# Designing a minibinder for DNA primase from Winkia

Target sequence: MRKKGKKVPRIPADQLGVDLAELVRNLRIVTSNRRGEELWVDVSNRRQLSRVAQGYAWLLEEVADCAGLARRDLLHGTEELSDSVDGDEDLDLLAVTLLENALASDMAGLQRALEDVDIEDVDIVAEIVGEMGGHLLRLQLEPAQVREALVQVADKYDADIADVVDGVEDEDEDEAEIEDVEIEDDEEEEW

Starting binder sequence: MSRYRLIVRVRPRERGGRPVRVFRFIVEYWEDGRWRYFLKTVIEEDDDEEAEEVERELRRRFAR

Backbone model:
């Protein structure tokens, strides 16, 4: 394995060419566990996917800072999520790997992981990265804590983004079908 | 109390110009004094046979 080069400074999200409001909205939807909007990000190539992953990483660190989580706790969470996915052929593992490398500011690792993403899957993987970002926050924070931190981050950078966070609602008429099923299916527990 | 919770999310998407349904399976289970996760994505084009099979397997796996 090639030795990592010097750490590259993180590019602020507003300079990445991603729509920060969309990323904030996506994290709000996932962490609220609501039936809601699609986790939409307009991604058609690997370069755009890279920028989205970096945008989420930046946003997660800002949220963590507001909520009092250490950066190392975020990185440790990615290891837990990576251990929680099914196999190397799973788009989930690719998404966690992209997010982990972006959080670690490992651009060479990020590039290597991007090479494993088929172009036809970049939009699906982008959605999963957002979901993994939300799950990462939920390992440490309750939904209300995440909401409060997202509002603070959004307010710090753009009032219109804060309105997006406050405007997210549970809408049953979304074209996406979201099913949350709570199952107590433990044979020993039923005894 | 529940020892695990299975969440299934289904989203319509396009893959290579064809409509698909992306199933996201999230298992939240109690282990070693805390909640842990198992995560799986299944992409279906025609019927949902694989996704249904995954759901049955997850229920079997985490009911043990």
């Amino acid at each position: 394995m090639r030795k990592k080069g010097k750490k590259v400074p993180r590019i602020p999200a507003d300079q990445l060419g991603v729509d920060l409001a969309e990323l904030v909205r996506n994290l709000r939807i996932v962490t609220s566990n609501r039936r809601g909007e699609e986790l939409w990000v307009d991604v058609s190539n690997r370069r755009q996917l890279s920028r989205v992953a970096q945008g989420y990483a930046w946003l997660l660190e800002e949220v963590a800072d507001c909520a009092g989580l250490a950066r190392r706790d975020l990185l440790h969470g990615t290891e837990e999520l990576s251990d929680s996915v099914d196999g190397d052929e799973d788009l989930d593992l690719l998404a966690v790997t992209l997010l982990e490398n972006a959080l670690a500011s490992d651009m060479a690792g990020l590039q290597r992981a991007l090479e494993d993403v088929d172009i036809e899957d970049v939009d699906i993987v982008a959605e999963i990265v957002g979901e993994m970002g939300g799950h990462l926050l939920r390992l440490q924070l309750e939904p209300a804590q995440v909401r409060e931190a997202l509002v603070q981050v959004a307010d710090k950078y753009d009032a219109d983004i804060a309105d997006v966070v406050d405007g997210v609602e549970d809408e049953d008429e979304d074209e996406a079908e979201i099913e949350d099923v709570e199952i107590e299916d433990d044979e020993e527990e039923e005894w | 109390m529940s020892r695990y919770r299975l969440i299934v999310r289904v989203r319509p998407r396009e893959r290579g110009g064809r409509p698909v349904r992306v199933f996201r399976f999230i298992v939240e289970y109690w282990e070693d004094g805390r909640w842990r996760y198992f995560l799986k994505t299944v992409i279906e084009e025609d019927d949902d046979e694989e996704a249904e099979e995954v759901e049955r397997e997850l229920r079997r796996r985490f009911a043990r």

All structures and binding effects here are computed predictions, not measurements.

## 1. Positions 13 and 32

Do lysine in place of Arg13 and glycine in place of Asp32 reduce the binder's affinity?

Result: No, predicted affinity increases, and this candidate becomes the parent sequence. On the binder's first strand, Lys13 keeps arginine's contacts with target Ile124 and Glu127 and adds a salt bridge to Asp123. Loop position 32 makes no steady contact either way. The extra charge pairing may help, though neither mutation is tested alone.

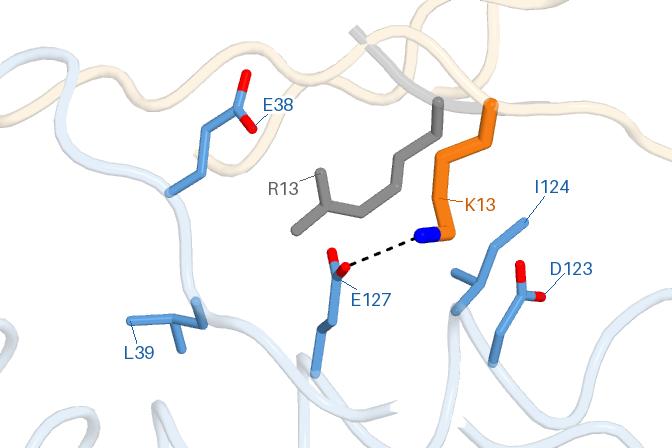
Lysine (orange) in place of Arg13 (gray), with target residues Asp123, Ile124 and Glu127 (blue). Here and below, any dashes link polar atoms that lie close in one sampled model; the discussion ignores those that don't recur across predictions.

## 2. Positions 3 and 40

Is leucine in place of both Arg3 and Lys40 predicted to strengthen or weaken binding?

Result: It is predicted to weaken it. Position 3 loses its contacts with target Val181 and Glu182. On the third strand, Leu40 rests against target Asp86 but cannot form lysine's salt bridge. Giving up two charge pairs is the likely cost.

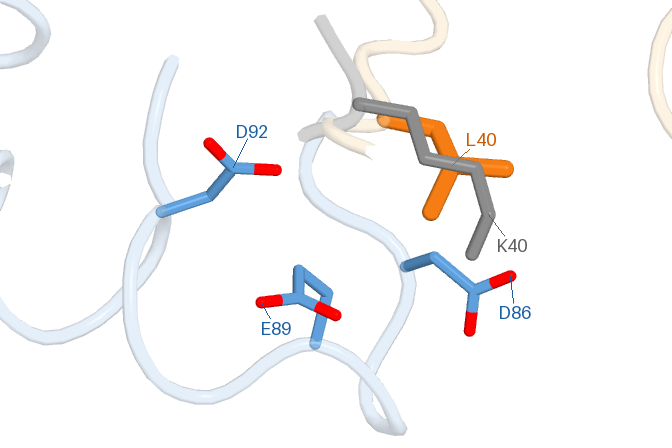
Leucine in place of Lys40, with target Asp86, Glu89 and Asp92.

## 3. Positions 13 and 24

How do threonine in place of Lys13 and isoleucine in place of Arg24 change affinity?

Result: They probably lower it sharply, and no reliable complex is predicted. Lys13 pairs with target Asp123 and Glu127, and second-strand Arg24 with Glu127 and Glu131. Neutral replacements presumably leave this acidic helix short of partners.

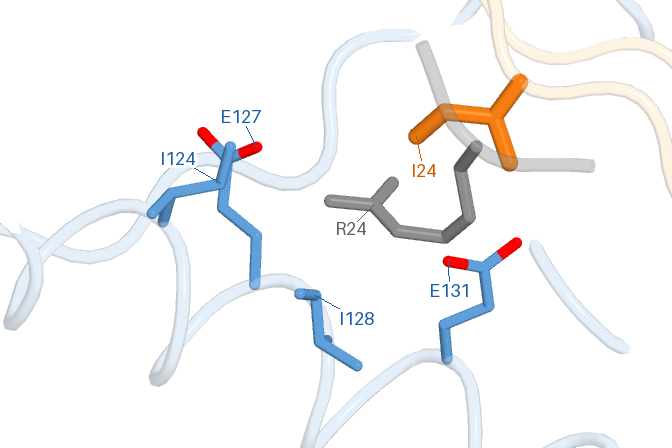
Isoleucine in place of Arg24, with target Glu127, Ile128 and Glu131.

## 4. Positions 5 and 26

How would methionine in place of Arg5 and leucine in place of Ile26 change engagement with the target?

Result: Modelled engagement weakens. Met5 removes a positive charge near target Arg138 but only grazes Ile183. On the second strand, Leu26 keeps isoleucine's contact with target His135 and loses Glu131. The binder shifts and Arg11 loses its bridge to target Glu127, so poorer fit may outweigh any relief from repulsion.

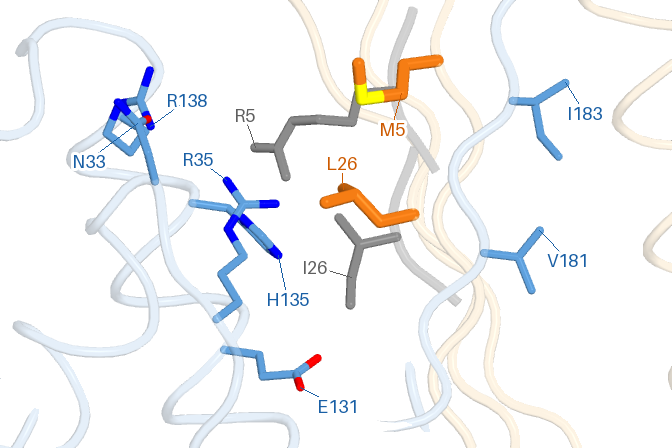
Methionine in place of Arg5 and leucine in place of Ile26, with target Glu131, His135, Arg138 and Ile183.

## 5. Positions 43 and 61

Are valine in place of Ile43 and leucine in place of Arg61 deleterious to binding?

Result: Yes, severely so in the prediction, which finds no dependable binding arrangement. Third-strand Ile43 only brushes target Leu91 and Ile124, and Arg61, in the binder's helix, has no steady partner. These contacts do not explain the loss.

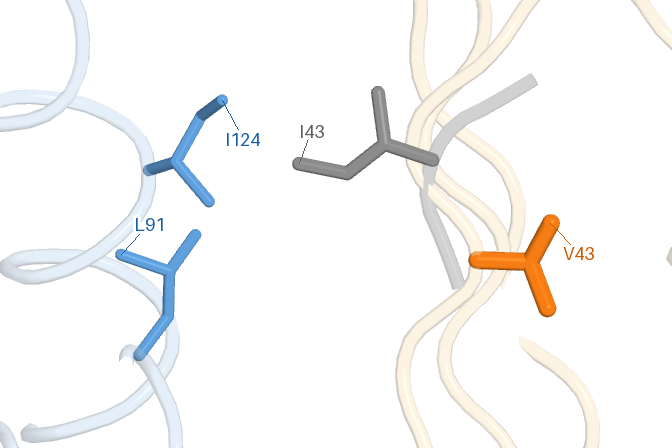
Valine in place of Ile43, overlaid on the parent pose, with target Leu91 and Ile124.

## 6. Positions 8 and 40

Does the candidate with leucine in place of Val8 and threonine in place of Lys40 gain or lose affinity?

Result: It is predicted to lose a great deal. Leu8 and Thr40 gain backbone hydrogen bonds to target Gly36 and Asp92, respectively, but the Asp86 salt bridge disappears. The binder also moves, separating Lys13 from target Ile124 and Glu127. Both candidates lacking Lys40 fare worse, suggesting that its charge matters.

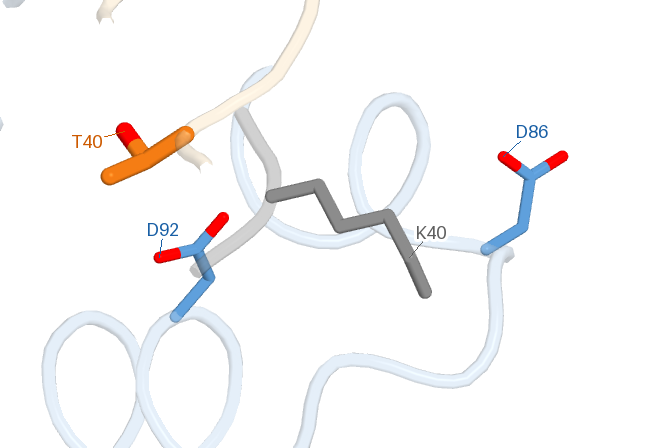
Threonine in place of Lys40, with target Asp86 and Asp92.

## 7. Positions 5 and 39

Does phenylalanine in place of both Arg5 and Leu39 reduce affinity?

Result: No, predicted affinity rises greatly, and both mutations enter the parent sequence. Phe5 trades a charge near target Arg138 for packing against target Arg34. Third-strand Leu39 touches target Asp92, Glu131 and Met132, whereas Phe39 contacts Leu81, Ser84, Val85, Met132 and His135 and extends backbone pairing from Ser84 to Asp86. The ring plausibly fills this largely nonpolar pocket better, although either mutation could drive the gain.

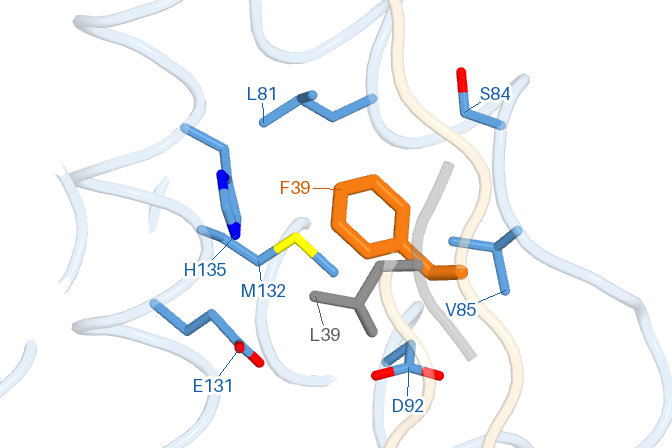
Phenylalanine in place of Leu39, with target Leu81, Ser84, Val85, Met132 and His135.

## 8. Positions 13 and 24

Are arginine in place of Lys13 and glutamate in place of Arg24 predicted to strengthen or weaken binding?

Result: They are predicted to weaken it drastically, leaving no credible pose. Lys13 touches target Glu120 and Ile124, and arginine is already tolerated there in the starting binder. Suspicion therefore falls on Glu24, which puts a negative charge where arginine pairs with target Glu127 and Glu131.

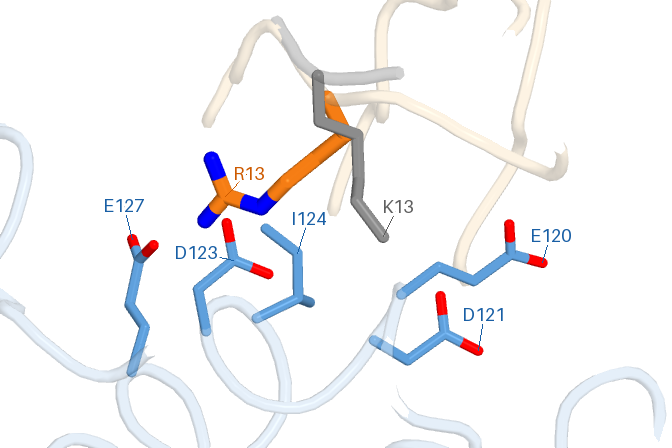
Arginine in place of Lys13, overlaid on the parent pose, with target Glu120, Asp123 and Ile124.

## 9. Positions 13 and 15

How do asparagine in place of Lys13 and glutamine in place of Arg15 change affinity?

Result: They probably lower it steeply, and the binder cannot be placed with confidence. In the parent sequence, Lys13 hydrogen-bonds to the backbone of target Glu120, and Arg15 forms a salt bridge with Asp121. Removing both positive charges beside this acidic stretch may be too costly.

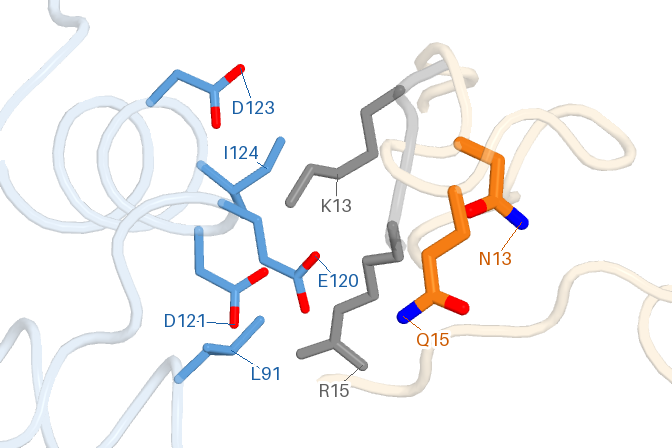
Asparagine in place of Lys13 and glutamine in place of Arg15, overlaid on the parent pose, with target Glu120, Asp121 and Ile124.

## 10. Positions 9 and 37

How would histidine in place of Arg9 and isoleucine in place of Tyr37 change engagement?

Result: Predicted engagement weakens greatly, with no trustworthy complex. First-strand Arg9 links the backbone of target Glu37 to the Glu131 side chain, while third-strand Tyr37 lies against target His135 and Leu139. Histidine is shorter and mostly neutral, and isoleucine lacks a flat ring, so both sites may suffer.

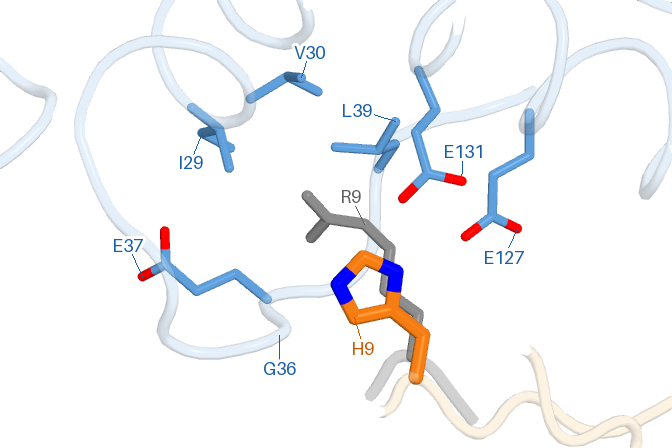
Histidine in place of Arg9, overlaid on the parent pose, with target Gly36, Glu37 and Glu131.

## 11. Positions 14 and 34

Are aspartate in place of Glu14 and lysine in place of the binder's Arg34 deleterious?

Result: Yes, they are predicted to be. Position 14 loses only a faint contact with target Glu120, and third-strand Lys34 retains the salt bridge to target Glu80. However, the binder shifts, taking Phe5 and Ile7 off the target's Arg34. Preserving charge apparently does not guarantee the same fit.

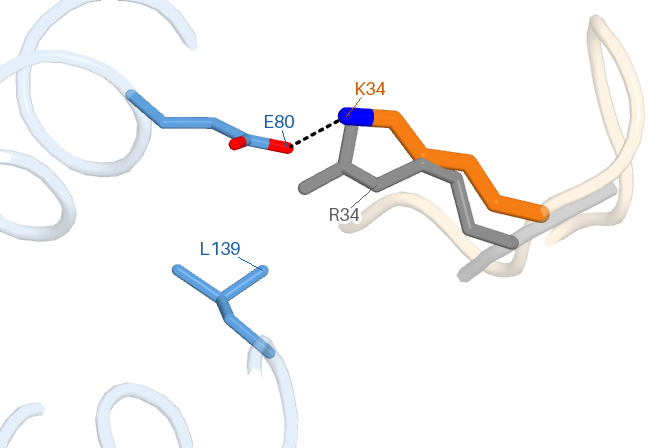
Lysine in place of binder Arg34, with target Glu80 and Leu139.

## 12. Positions 16 and 26

Does the candidate with histidine in place of Gly16 and aspartate in place of Ile26 gain or lose affinity?

Result: It loses heavily in predicted affinity. Loop residue His16 touches target Glu120 but lacks glycine's backbone hydrogen bond to it. Asp26 swaps packing on target Glu131 and His135 for a hydrogen bond to His135. A negative charge near Glu131 is probably a poor substitute for nonpolar contact.

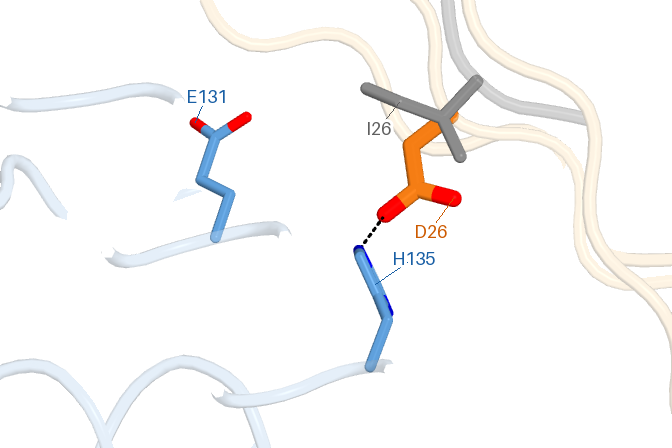
Aspartate in place of Ile26, with target Glu131 and His135.

## 13. Positions 9 and 34

Do histidine in place of Arg9 and asparagine in place of the binder's Arg34 reduce affinity?

Result: Yes, computed affinity falls sharply. His9 hydrogen-bonds to the backbone of target Gly36 but loses the Glu131 salt bridge, and Asn34 loses the bridge to target Glu80. Binder Arg11 gains hydrogen bonds to the target's backbone in the shifted pose, but these seem not to compensate.

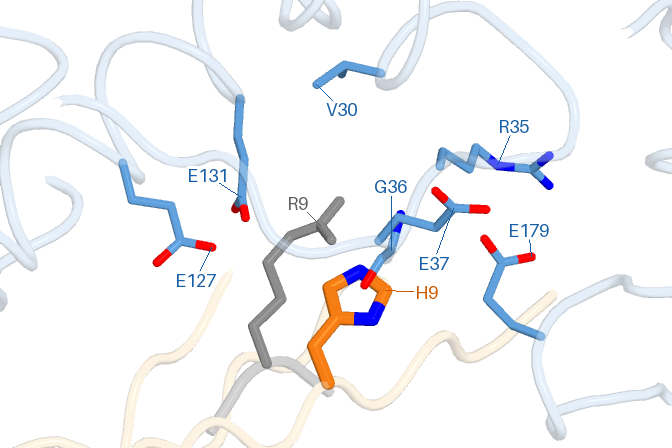
Histidine in place of Arg9, with target Gly36, Glu37 and Glu131.

## 14. Positions 15 and 37

Are histidine in place of Arg15 and phenylalanine in place of Tyr37 predicted to strengthen or weaken binding?

Result: They are predicted to strengthen it, and both join the parent sequence. His15 stays against target Glu120 without the Asp121 bridge, so that pairing looks dispensable. Phe37 keeps tyrosine's contacts with target Ser84, His135 and Leu139 and adds Arg138, while binder Glu28 gains a hydrogen bond to His135. The ring appears to matter more than the hydroxyl.

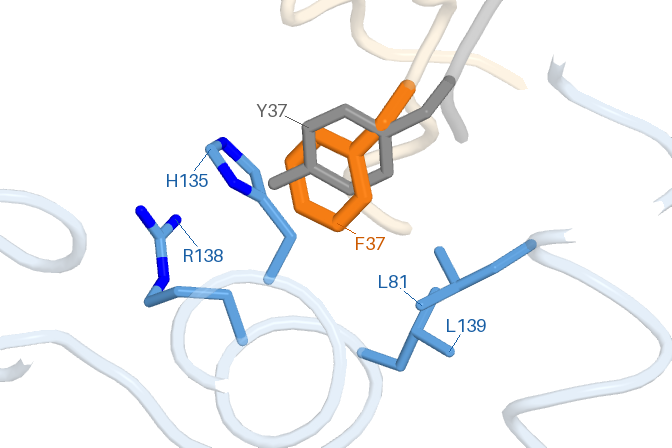
Phenylalanine in place of Tyr37, with target His135, Arg138 and Leu139.

## 15. Positions 37 and 39

How do methionine in place of Phe37 and threonine in place of Phe39 change affinity?

Result: They probably lower it greatly. Met37 keeps target His135 but loses Arg138 and Leu139. Thr39 hydrogen-bonds to target Asp92, giving up packing on Leu81, Met132 and His135 and backbone pairing with Asp86. These smaller side chains likely leave the nonpolar surface poorly covered.

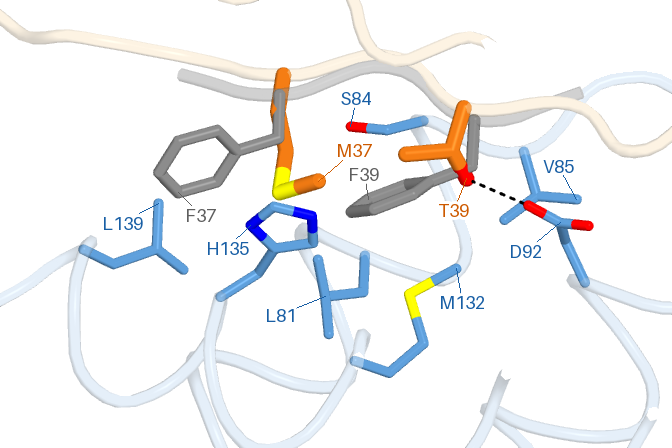
Methionine in place of Phe37 and threonine in place of Phe39, with target Leu81, Asp92, Met132, His135 and Leu139.

## 16. Positions 37 and 39

How would asparagine in place of Phe37 and tyrosine in place of Phe39 change engagement?

Result: Modelled engagement becomes much weaker. Asn37 hydrogen-bonds to target His135 but loses Arg138 and Leu139. Tyr39 still reaches target Met132 and His135, yet loses Leu81 and the Asp86 backbone bond. Added polarity seems unwelcome, although the tyrosine's share of the loss is unclear.

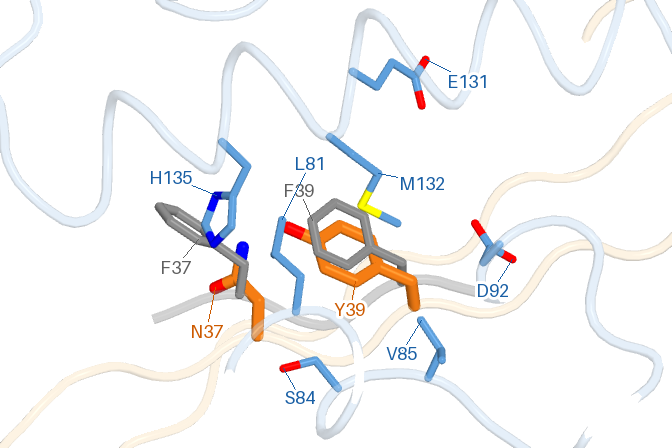
Asparagine in place of Phe37 and tyrosine in place of Phe39, with target Leu81, Val85, Met132 and His135.

## 17. Positions 10 and 36

Is isoleucine in place of both Val10 and Arg36 deleterious?

Result: Yes, strongly so in the prediction. First-strand position 10 has no steady target contact with either residue, while third-strand Ile36 loses arginine's salt bridge to target Glu80. That bridge is the likeliest cause, though extra bulk at position 10 could also disturb the binder.

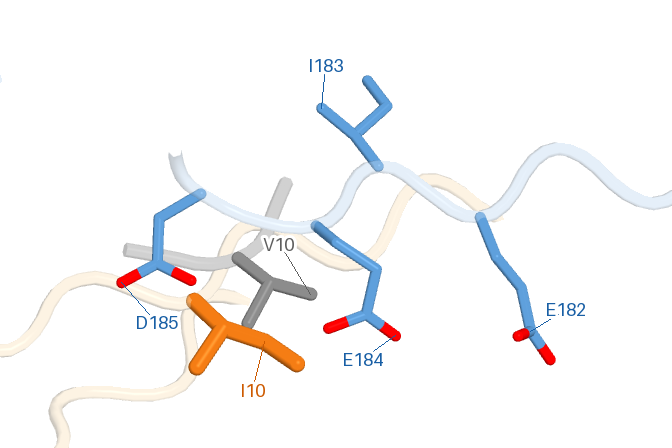
Isoleucine in place of Val10, with target Glu182, Ile183, Glu184 and Asp185.

## What the predictions favor

Candidate 14 is the best overall, with a confidently modelled interface and much stronger predicted binding than the start. It carries forward Phe5, Lys13, His15, Gly32, Phe37 and Phe39.

Final binder sequence: MSRYFLIVRVRPKEHGGRPVRVFRFIVEYWEGGRWRFFFKTVIEEDDDEEAEEVERELRRRFAR

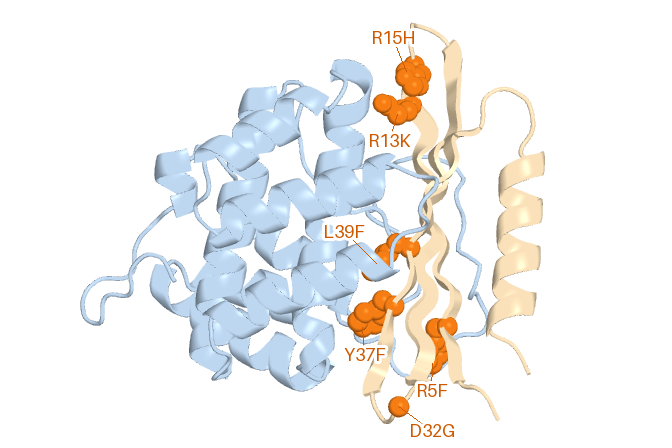
The final complex, with the target pale blue, the binder pale orange and side chains that differ from the start as orange spheres.

Because mutations come in pairs, individual preferences remain inferences. The predictions favor a third strand whose backbone pairs with target Ser84 and Asp86, with phenylalanines at binder positions 37 and 39 covering target Leu81, Met132, His135 and Leu139. They also favor binder Ile26 against target Glu131 and His135, and binder Phe5 against target Arg34.

Around this core, they favor long, positive side chains. Binder Arg9, Arg11, Lys13 and Arg24 meet the target helix bearing Asp123, Glu127 and Glu131. Binder Arg34 and Arg36 meet target Glu80, and binder Lys40 meets target Asp86.

The changes to avoid are neutralizing those charges, placing acids at binder positions 24 or 26, and using smaller or polar side chains at 37 and 39.